The target is a phospholipase D-like domain-containing protein from Burkholderiaceae, and the sequence used may be a single domain of it. Its site combines strands, neighbouring helices and loops, with hydrophobic, polar and charged side chains.

Target sequence: MDLVLYGVASARRSIHVLAYVVTYRPLIEALAAKARAGVDVAIAVDYSESVANDRSGYIRRGLDYLSTAGAAVCVVDRFRLMHDKAMVLDGRSVQTGSINYTAAGAQSNSENVVIGWNDLAMAEAFEQHFRSRLAQCRPLDQVR

Starting minibinder, 91 residues: MSELTKQMLAILDDLLDEFRRELSSLKSSGASSEEIEGTELNIEFAEKLKERVEKNGKPKLTINIPKGNGSPLPSYKDGKTTYSSADFDDQ

The two are predicted to dock like this:
């Protein structure tokens, strides 16, 4: 998870996140800090895991915190499950891996993370994918 | 081939195995082409990164290698070897 936080810290203009779920507090705080600083932070999460299965509201409270900080948060509910776990940083770098953005993911020895820096072709491919997910997304404040 | 290069290739191979297993699982469950798009991109990306490491070029990547013995995690950034996000302490 330290590499994910490093990627977020490096971003100066935009952070576009596709996430199955986001509950790892250091990451939430880092994203919120970027949004407060005026960075274009946009986050799309899976409906089934982040909304329907969030019985305690723990996941929702983290997402609301990000939204209040100025991040654009939305929920993808078109698919039975959206397992994406990727970020596009400044429109030019991509973070991906097998790690969920959770405390459990941060502790996993079998989870790997990679950042490809300044690969404009791959960053654009992931941005197009991000935009296609956004077209299927509901803003968080319209989700109950 | 350097030991660091071997470690990075091993990590990329592990990622590819995980992504390919995910793709197979999604297809077996009847997932649509839209549903598998992200996993297909991950595979393409990891294959591209692996190819860069193999050609012994200057890969523009950073990989989090699992900690073995307390040593800093090795990585590559902008064609240079860097030590991992273990140096990234945000507190």
């Amino acid at each position: 998870m330290d590499l994910v936080l490093y990627g977020v810290a490096s971003a100066r203009r935009s952070i576009h996140v596709l996430a199955y779920v986001v509950t790892y507090r250091p990451l939430i705080e880092a994203l919120a800090a970027k949004a407060r600083a005026g960075v274009d932070v946009a986050i799309a999460v899976d409906y089934s895991e982040s909304v329907a299965n969030d019985r305690s509201g723990y996941i929702r409270r983290g997402l609301d915190y990000l939204s209040t900080a100025g991040a654009a948060v939305c929920v993808v509910d078109r698919f039975r499950l959206m397992h994406d776990k990727a970020m596009v940083l400044d429109g030019r770098s991509v973070q991906t891996g097998s790690i969920n953005y959770t405390a459990a993911g941060a502790q996993s020895n079998s989870e790997n993370v990679v950042i490809g820096w300044n690969d404009l072709a791959m960053a654009e491919a992931f941005e197009q994918h991000f935009r296609s997910r956004l077209a299927q997304c509901r803003p968080l404040d319209q989700v109950r | 081939m350097s030991e660091l290069t071997k470690q990075m290739l091993a990590i990329l191979d592990d990622l590819l195995d995980e992504f390919r297993r995910e793709l197979s699982s999604l297809k077996s469950s009847g997932a649509s082409s839209e549903e598998i798009e992200g996993t297909e991109l991950n595979i393409e990306f990891a294959e591209k990164l692996k190819e860069r490491v193999e050609k012994n070029g200057k890969p523009k990547l950073t990989i989090n290698i699992p900690k073995g013995n307390g040593s800093p995690l090795p990585s590559y950034k902008d064609g240079k070897t860097t030590y991992s996000s273990a140096d990234f302490d945000d507190q």

All structures here are predicted, and every shift in binding is a model's judgement of them, not a measurement. Each variant is made from the parent, the best design so far. Residues belong to the binder unless marked as the target's.

Problem: What does K48→R do in helix 2?

Solution: It is predicted to be tolerated, and the parent stays. Arginine, like lysine, forms a salt bridge with target D119 and lies against target M122. Both offer a positive tip on a flexible stalk.

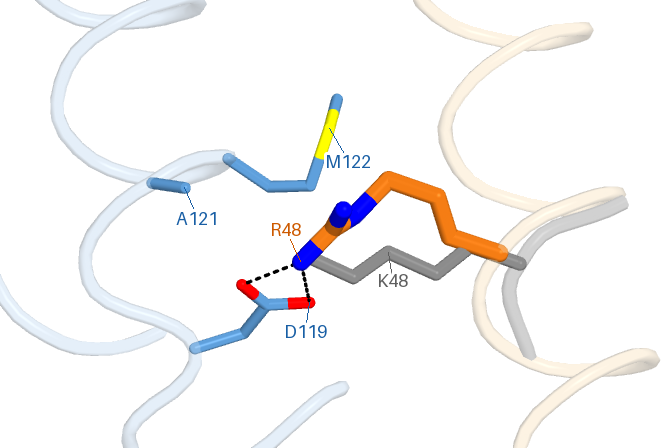
K48→R beside target D119, A121 and M122, with the old side chain gray, the new one orange and target residues blue. Each close-up shows one of several predicted models, with close polar atoms joined by dashes; the discussion ignores those that don't recur across predictions.

Problem: How does F45→I, in the same helix, fare?

Solution: The variant scores below the parent. Phenylalanine spans target V94, T96, G116, M122 and F126, while isoleucine reaches only M122 and F126. Hydrophobicity alone seems insufficient without the ring's breadth.

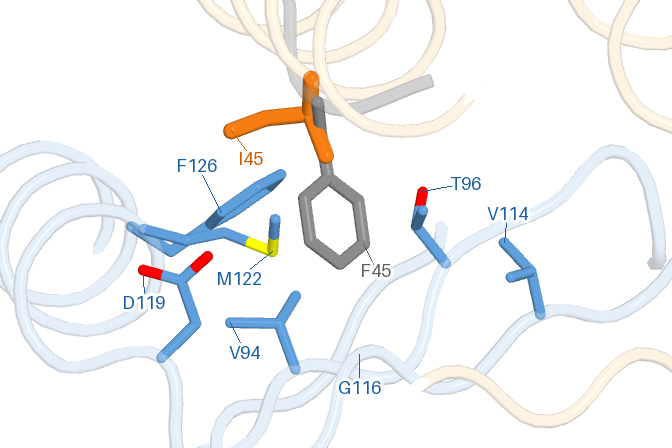
F45→I among target V94, T96, G116, M122 and F126.

Problem: What follows from F88→Y, near the C terminus?

Solution: Predicted binding is essentially unchanged. Phenylalanine rests on target Y6, whereas tyrosine finds no lasting partner, so that contact appears dispensable.

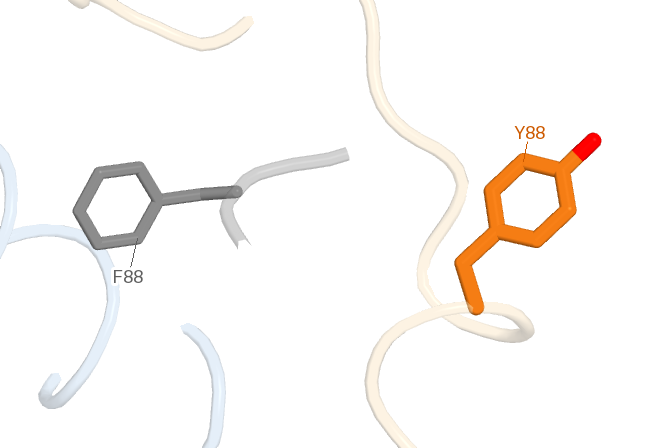
F88→Y, with the old binder laid onto the new pose.

Problem: And K60→T, in the loop after helix 2?

Solution: It scores level with the parent. Threonine gives up packing against target W117 but keeps the hydrogen bond between their backbones, which needs no long side chain.

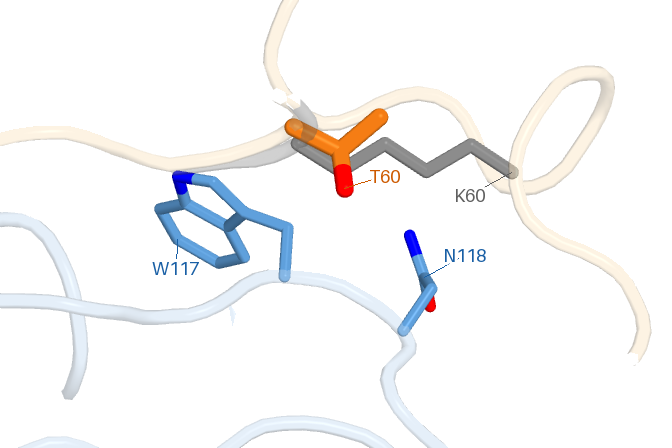
K60→T beside target W117 and N118.

Problem: What happens with K48→W?

Solution: This is predicted to be severely damaging, and the model cannot place the binder reliably. Tryptophan cannot replace lysine's salt bridge to target D119, and its rigid bulk may fit poorly beside target M122.

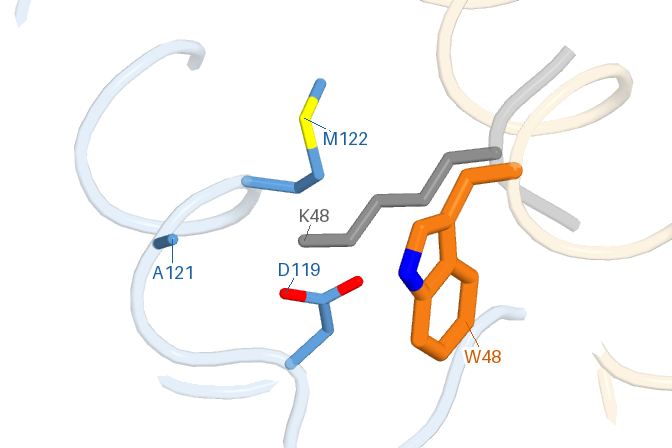
K48→W laid onto the parent's pose, near target D119, A121 and M122.

Problem: How does G38→E, in helix 2, compare?

Solution: The variant is far less likely to bind, by the model, and has no convincing docked position. Glycine sits just within reach of target D84, H129 and R133. Glutamate probably crowds this space and brings negative charge toward the aspartate.

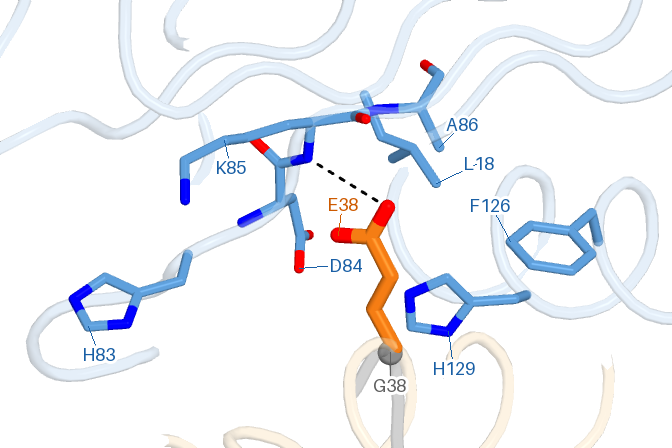
G38→E with target H83, D84, F126 and H129.

Problem: What about the loop changes L61→V + D78→E + F88→V?

Solution: Together they are predicted to be tolerated, without gain. Position 61 still only grazes the target around I115 and W117, and position 78 has no stable contact either way. Position 88 again leaves target Y6 at no evident cost.

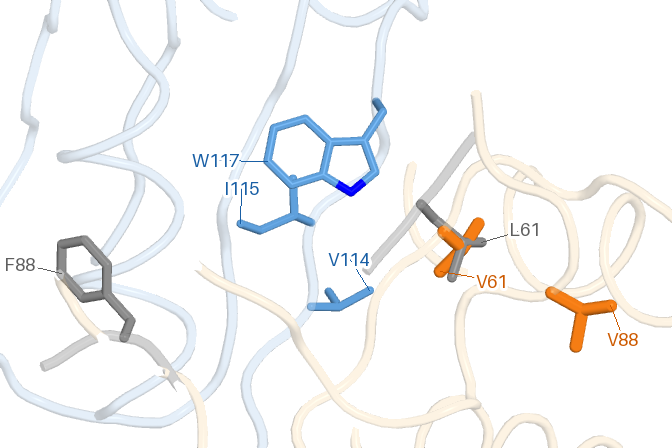
F88→V and L61→V with target V114, I115 and W117, the old binder laid onto the new pose.

Problem: What does P74→A do in strand 1?

Solution: The variant is predicted to bind more tightly and becomes the parent. Neither residue holds a target contact, though elsewhere E34 switches its salt bridge from target R78 to R133, and E18 no longer sits near the like charge of target E111. Removing proline may relax the strand, but the contacts give no direct explanation.

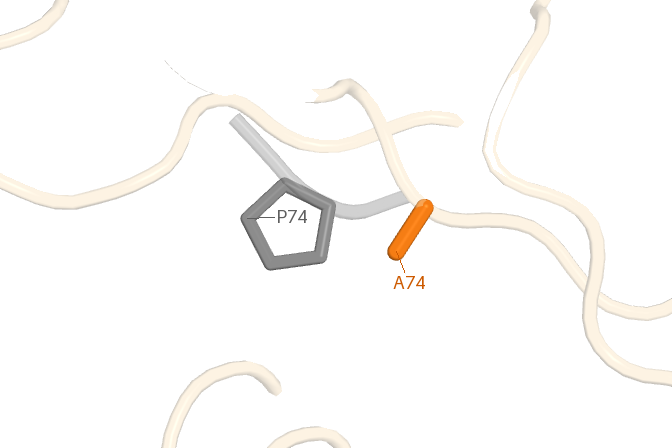
P74→A in close-up.

Problem: How does F19→Y + F45→I + N64→T, across both helices and a loop, turn out?

Solution: It scores far below the parent, with no trustworthy pose. In the parent, F19 covers target G97, F45 fills the hydrophobic patch, and N64 hydrogen-bonds to target V113. F45→I was unfavorable alone and probably contributes, but the blame cannot be divided.

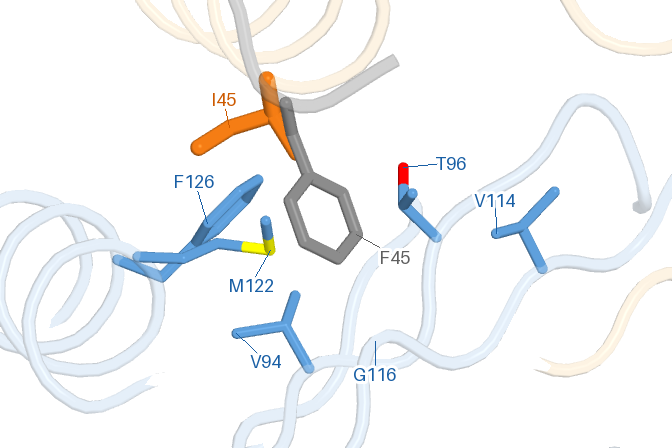
F45→I with target V94, T96, V114, M122 and F126.

Problem: What comes of L26→M + K60→M + L61→H, in helix 1 and the loop after helix 2?

Solution: Binding is predicted to be weaker. Position 26 stays off the interface and H61 settles against target V114, but position 60 loses its backbone bond and packing with target W117. T62 also loses hydrogen bonds to target I115 and W117, suggesting that the loop loosens from the target's strand.

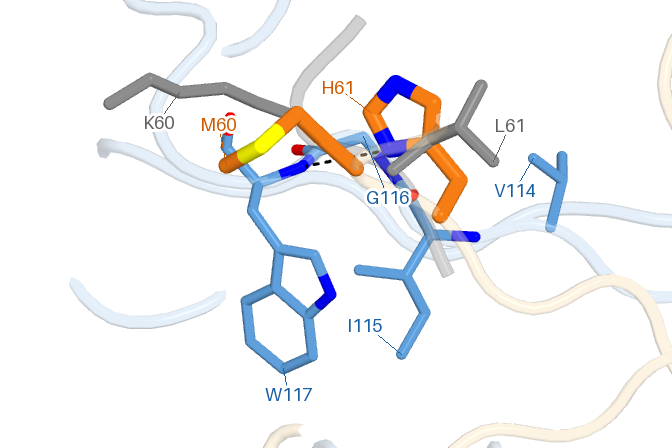
L61→H and K60→M along target V114 to W117.

Problem: What about I65→M + S71→L + P72→A, in that loop and strand 1?

Solution: The set is predicted to be advantageous and is carried forward. None of the old residues had a stable contact. Now the pose shifts: M65 nestles against target Y6, S10 and W117, L71 skims the target's strand, and A72 touches target L3 and pairs backbones with target I115. Meanwhile K60 releases target W117. Alanine has the amide hydrogen that proline lacks, which may permit the new pairing, although this variant cannot separate the changes.

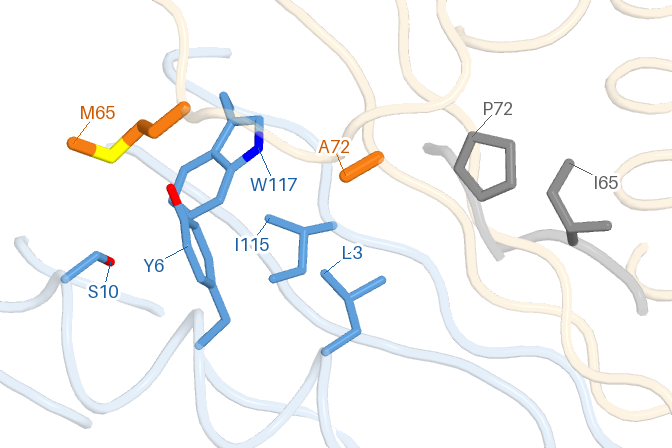
P72→A and I65→M with target L3, Y6, S10, I115 and W117, the old binder laid onto the new pose.

Problem: How does K48→Y + L49→K + K77→L, in helix 2 and strand 1, fare?

Solution: By the model, binding is much less likely, and no dependable pose emerges. Tyrosine cannot keep the salt bridge to target D119, and K49 puts a charge where leucine bordered target V114. Either could matter, as could the loss of K77, though it only brushed target N109.

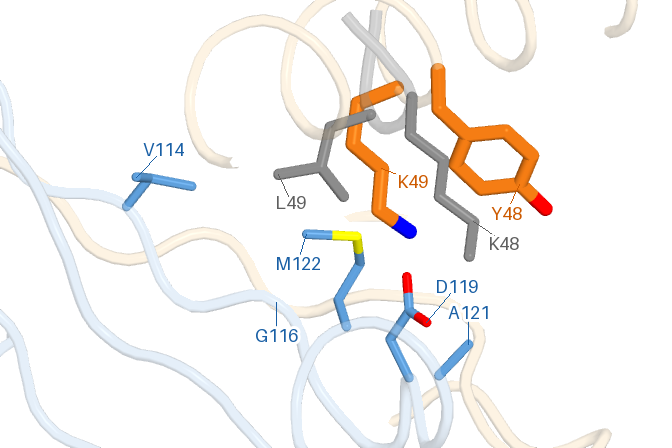
K48→Y and L49→K laid onto the parent's pose, near target V114, D119 and M122.

Problem: What does A72→P do on its own?

Solution: It scores below the parent. Proline loses alanine's contacts with target L3 and I115, the pose shifts, and K60 returns to target W117. I63 and M65 also lose interactions with target Y6. This reversal isolates position 72 and supports the idea that its backbone bond helps set the pose.

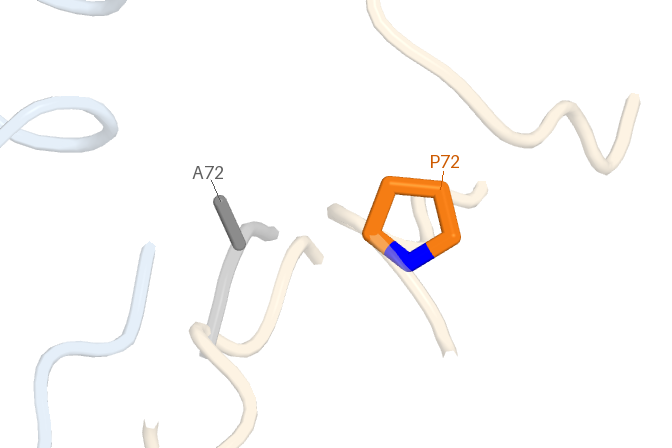
A72→P, with the old binder laid onto the new pose.

Problem: What follows from E44→F + G70→F + L73→F, in helix 2 and strand 1?

Solution: The variant is predicted to bind much more weakly. The positions keep their respective partners, target M122, W117 and V114, and F70 even adds packing. Elsewhere L15 and Y76 gain contacts, but E37 loses its hydrogen bond to target H129, and N42 and F45 lose packing on target T96 and G116. The added bulk may unseat helix 2, though no single change can be blamed.

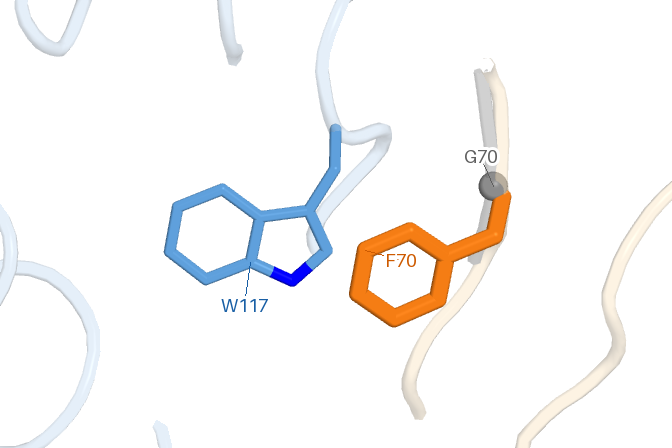
G70→F beside target W117.

Problem: How does the loop change L61→P compare?

Solution: It scores above the parent and is kept. Neither leucine nor proline engages the target steadily, so contacts do not explain the gain. Proline may stiffen the loop in a useful shape.

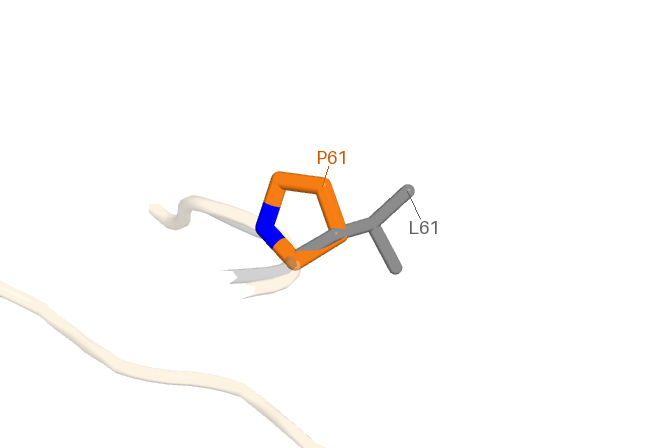
L61→P in close-up.

Problem: What happens with E37→F in helix 2?

Solution: The predicted effect is neutral, and the parent stands. Phenylalanine still leans on target H129 but gives up glutamate's hydrogen bond to it and the salt bridge to target R133. Ring packing may compensate, or those polar links may add little.

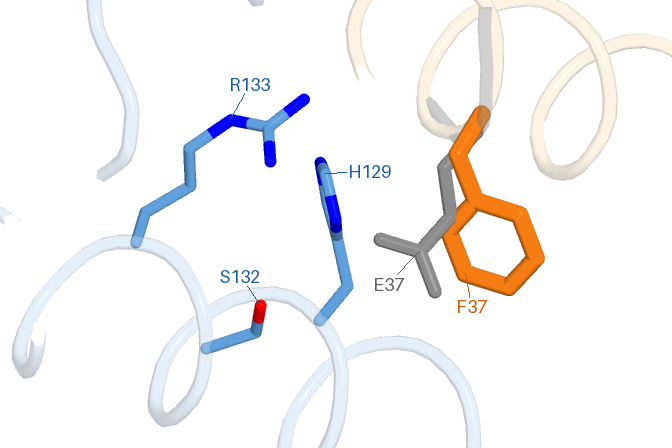
E37→F with target H129, S132 and R133.

The best design carries L61→P + I65→M + S71→L + P72→A + P74→A. It scores far above the start, with a confidently modelled interface.

Final sequence: MSELTKQMLAILDDLLDEFRRELSSLKSSGASSEEIEGTELNIEFAEKLKERVEKNGKPKPTINMPKGNGLALASYKDGKTTYSSADFDDQ

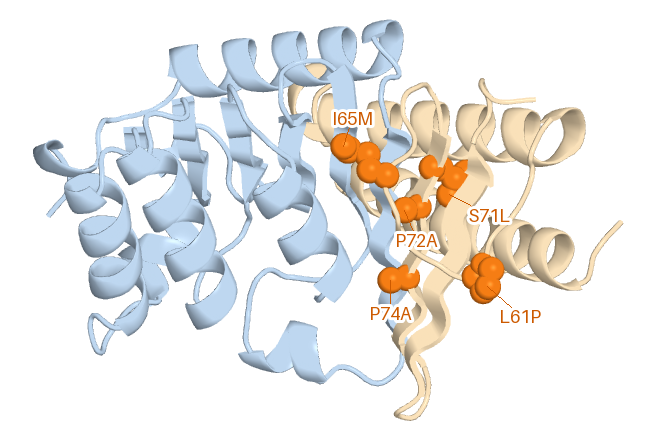
The final complex, with the target pale blue, the binder pale orange and side chains that differ from the start as orange spheres.

So what does this target want? The predictions favor a broad hydrophobic ring at position 45, over target V94, T96, M122 and F126. They also favor a flexible positive residue at 48, facing target D119, and glycine over glutamate at 38. L15 and L41 extend the packing, though neither is tested.

They also favor a strand that pairs with the target's backbone: G70 with target W117, A72 with target I115, A74 with target V113, and Y76 with target S110 and E111. Alanine suits 72 and 74, while hydrophobic I63 and M65 cover target Y6. Positions 37 and 88 appear more forgiving.

By the model, avoid proline at 72 and 74, even though it suits the loop at 61. Also avoid trimming F45, putting an aromatic at 48, or adding rings at 44, 70 and 73 together.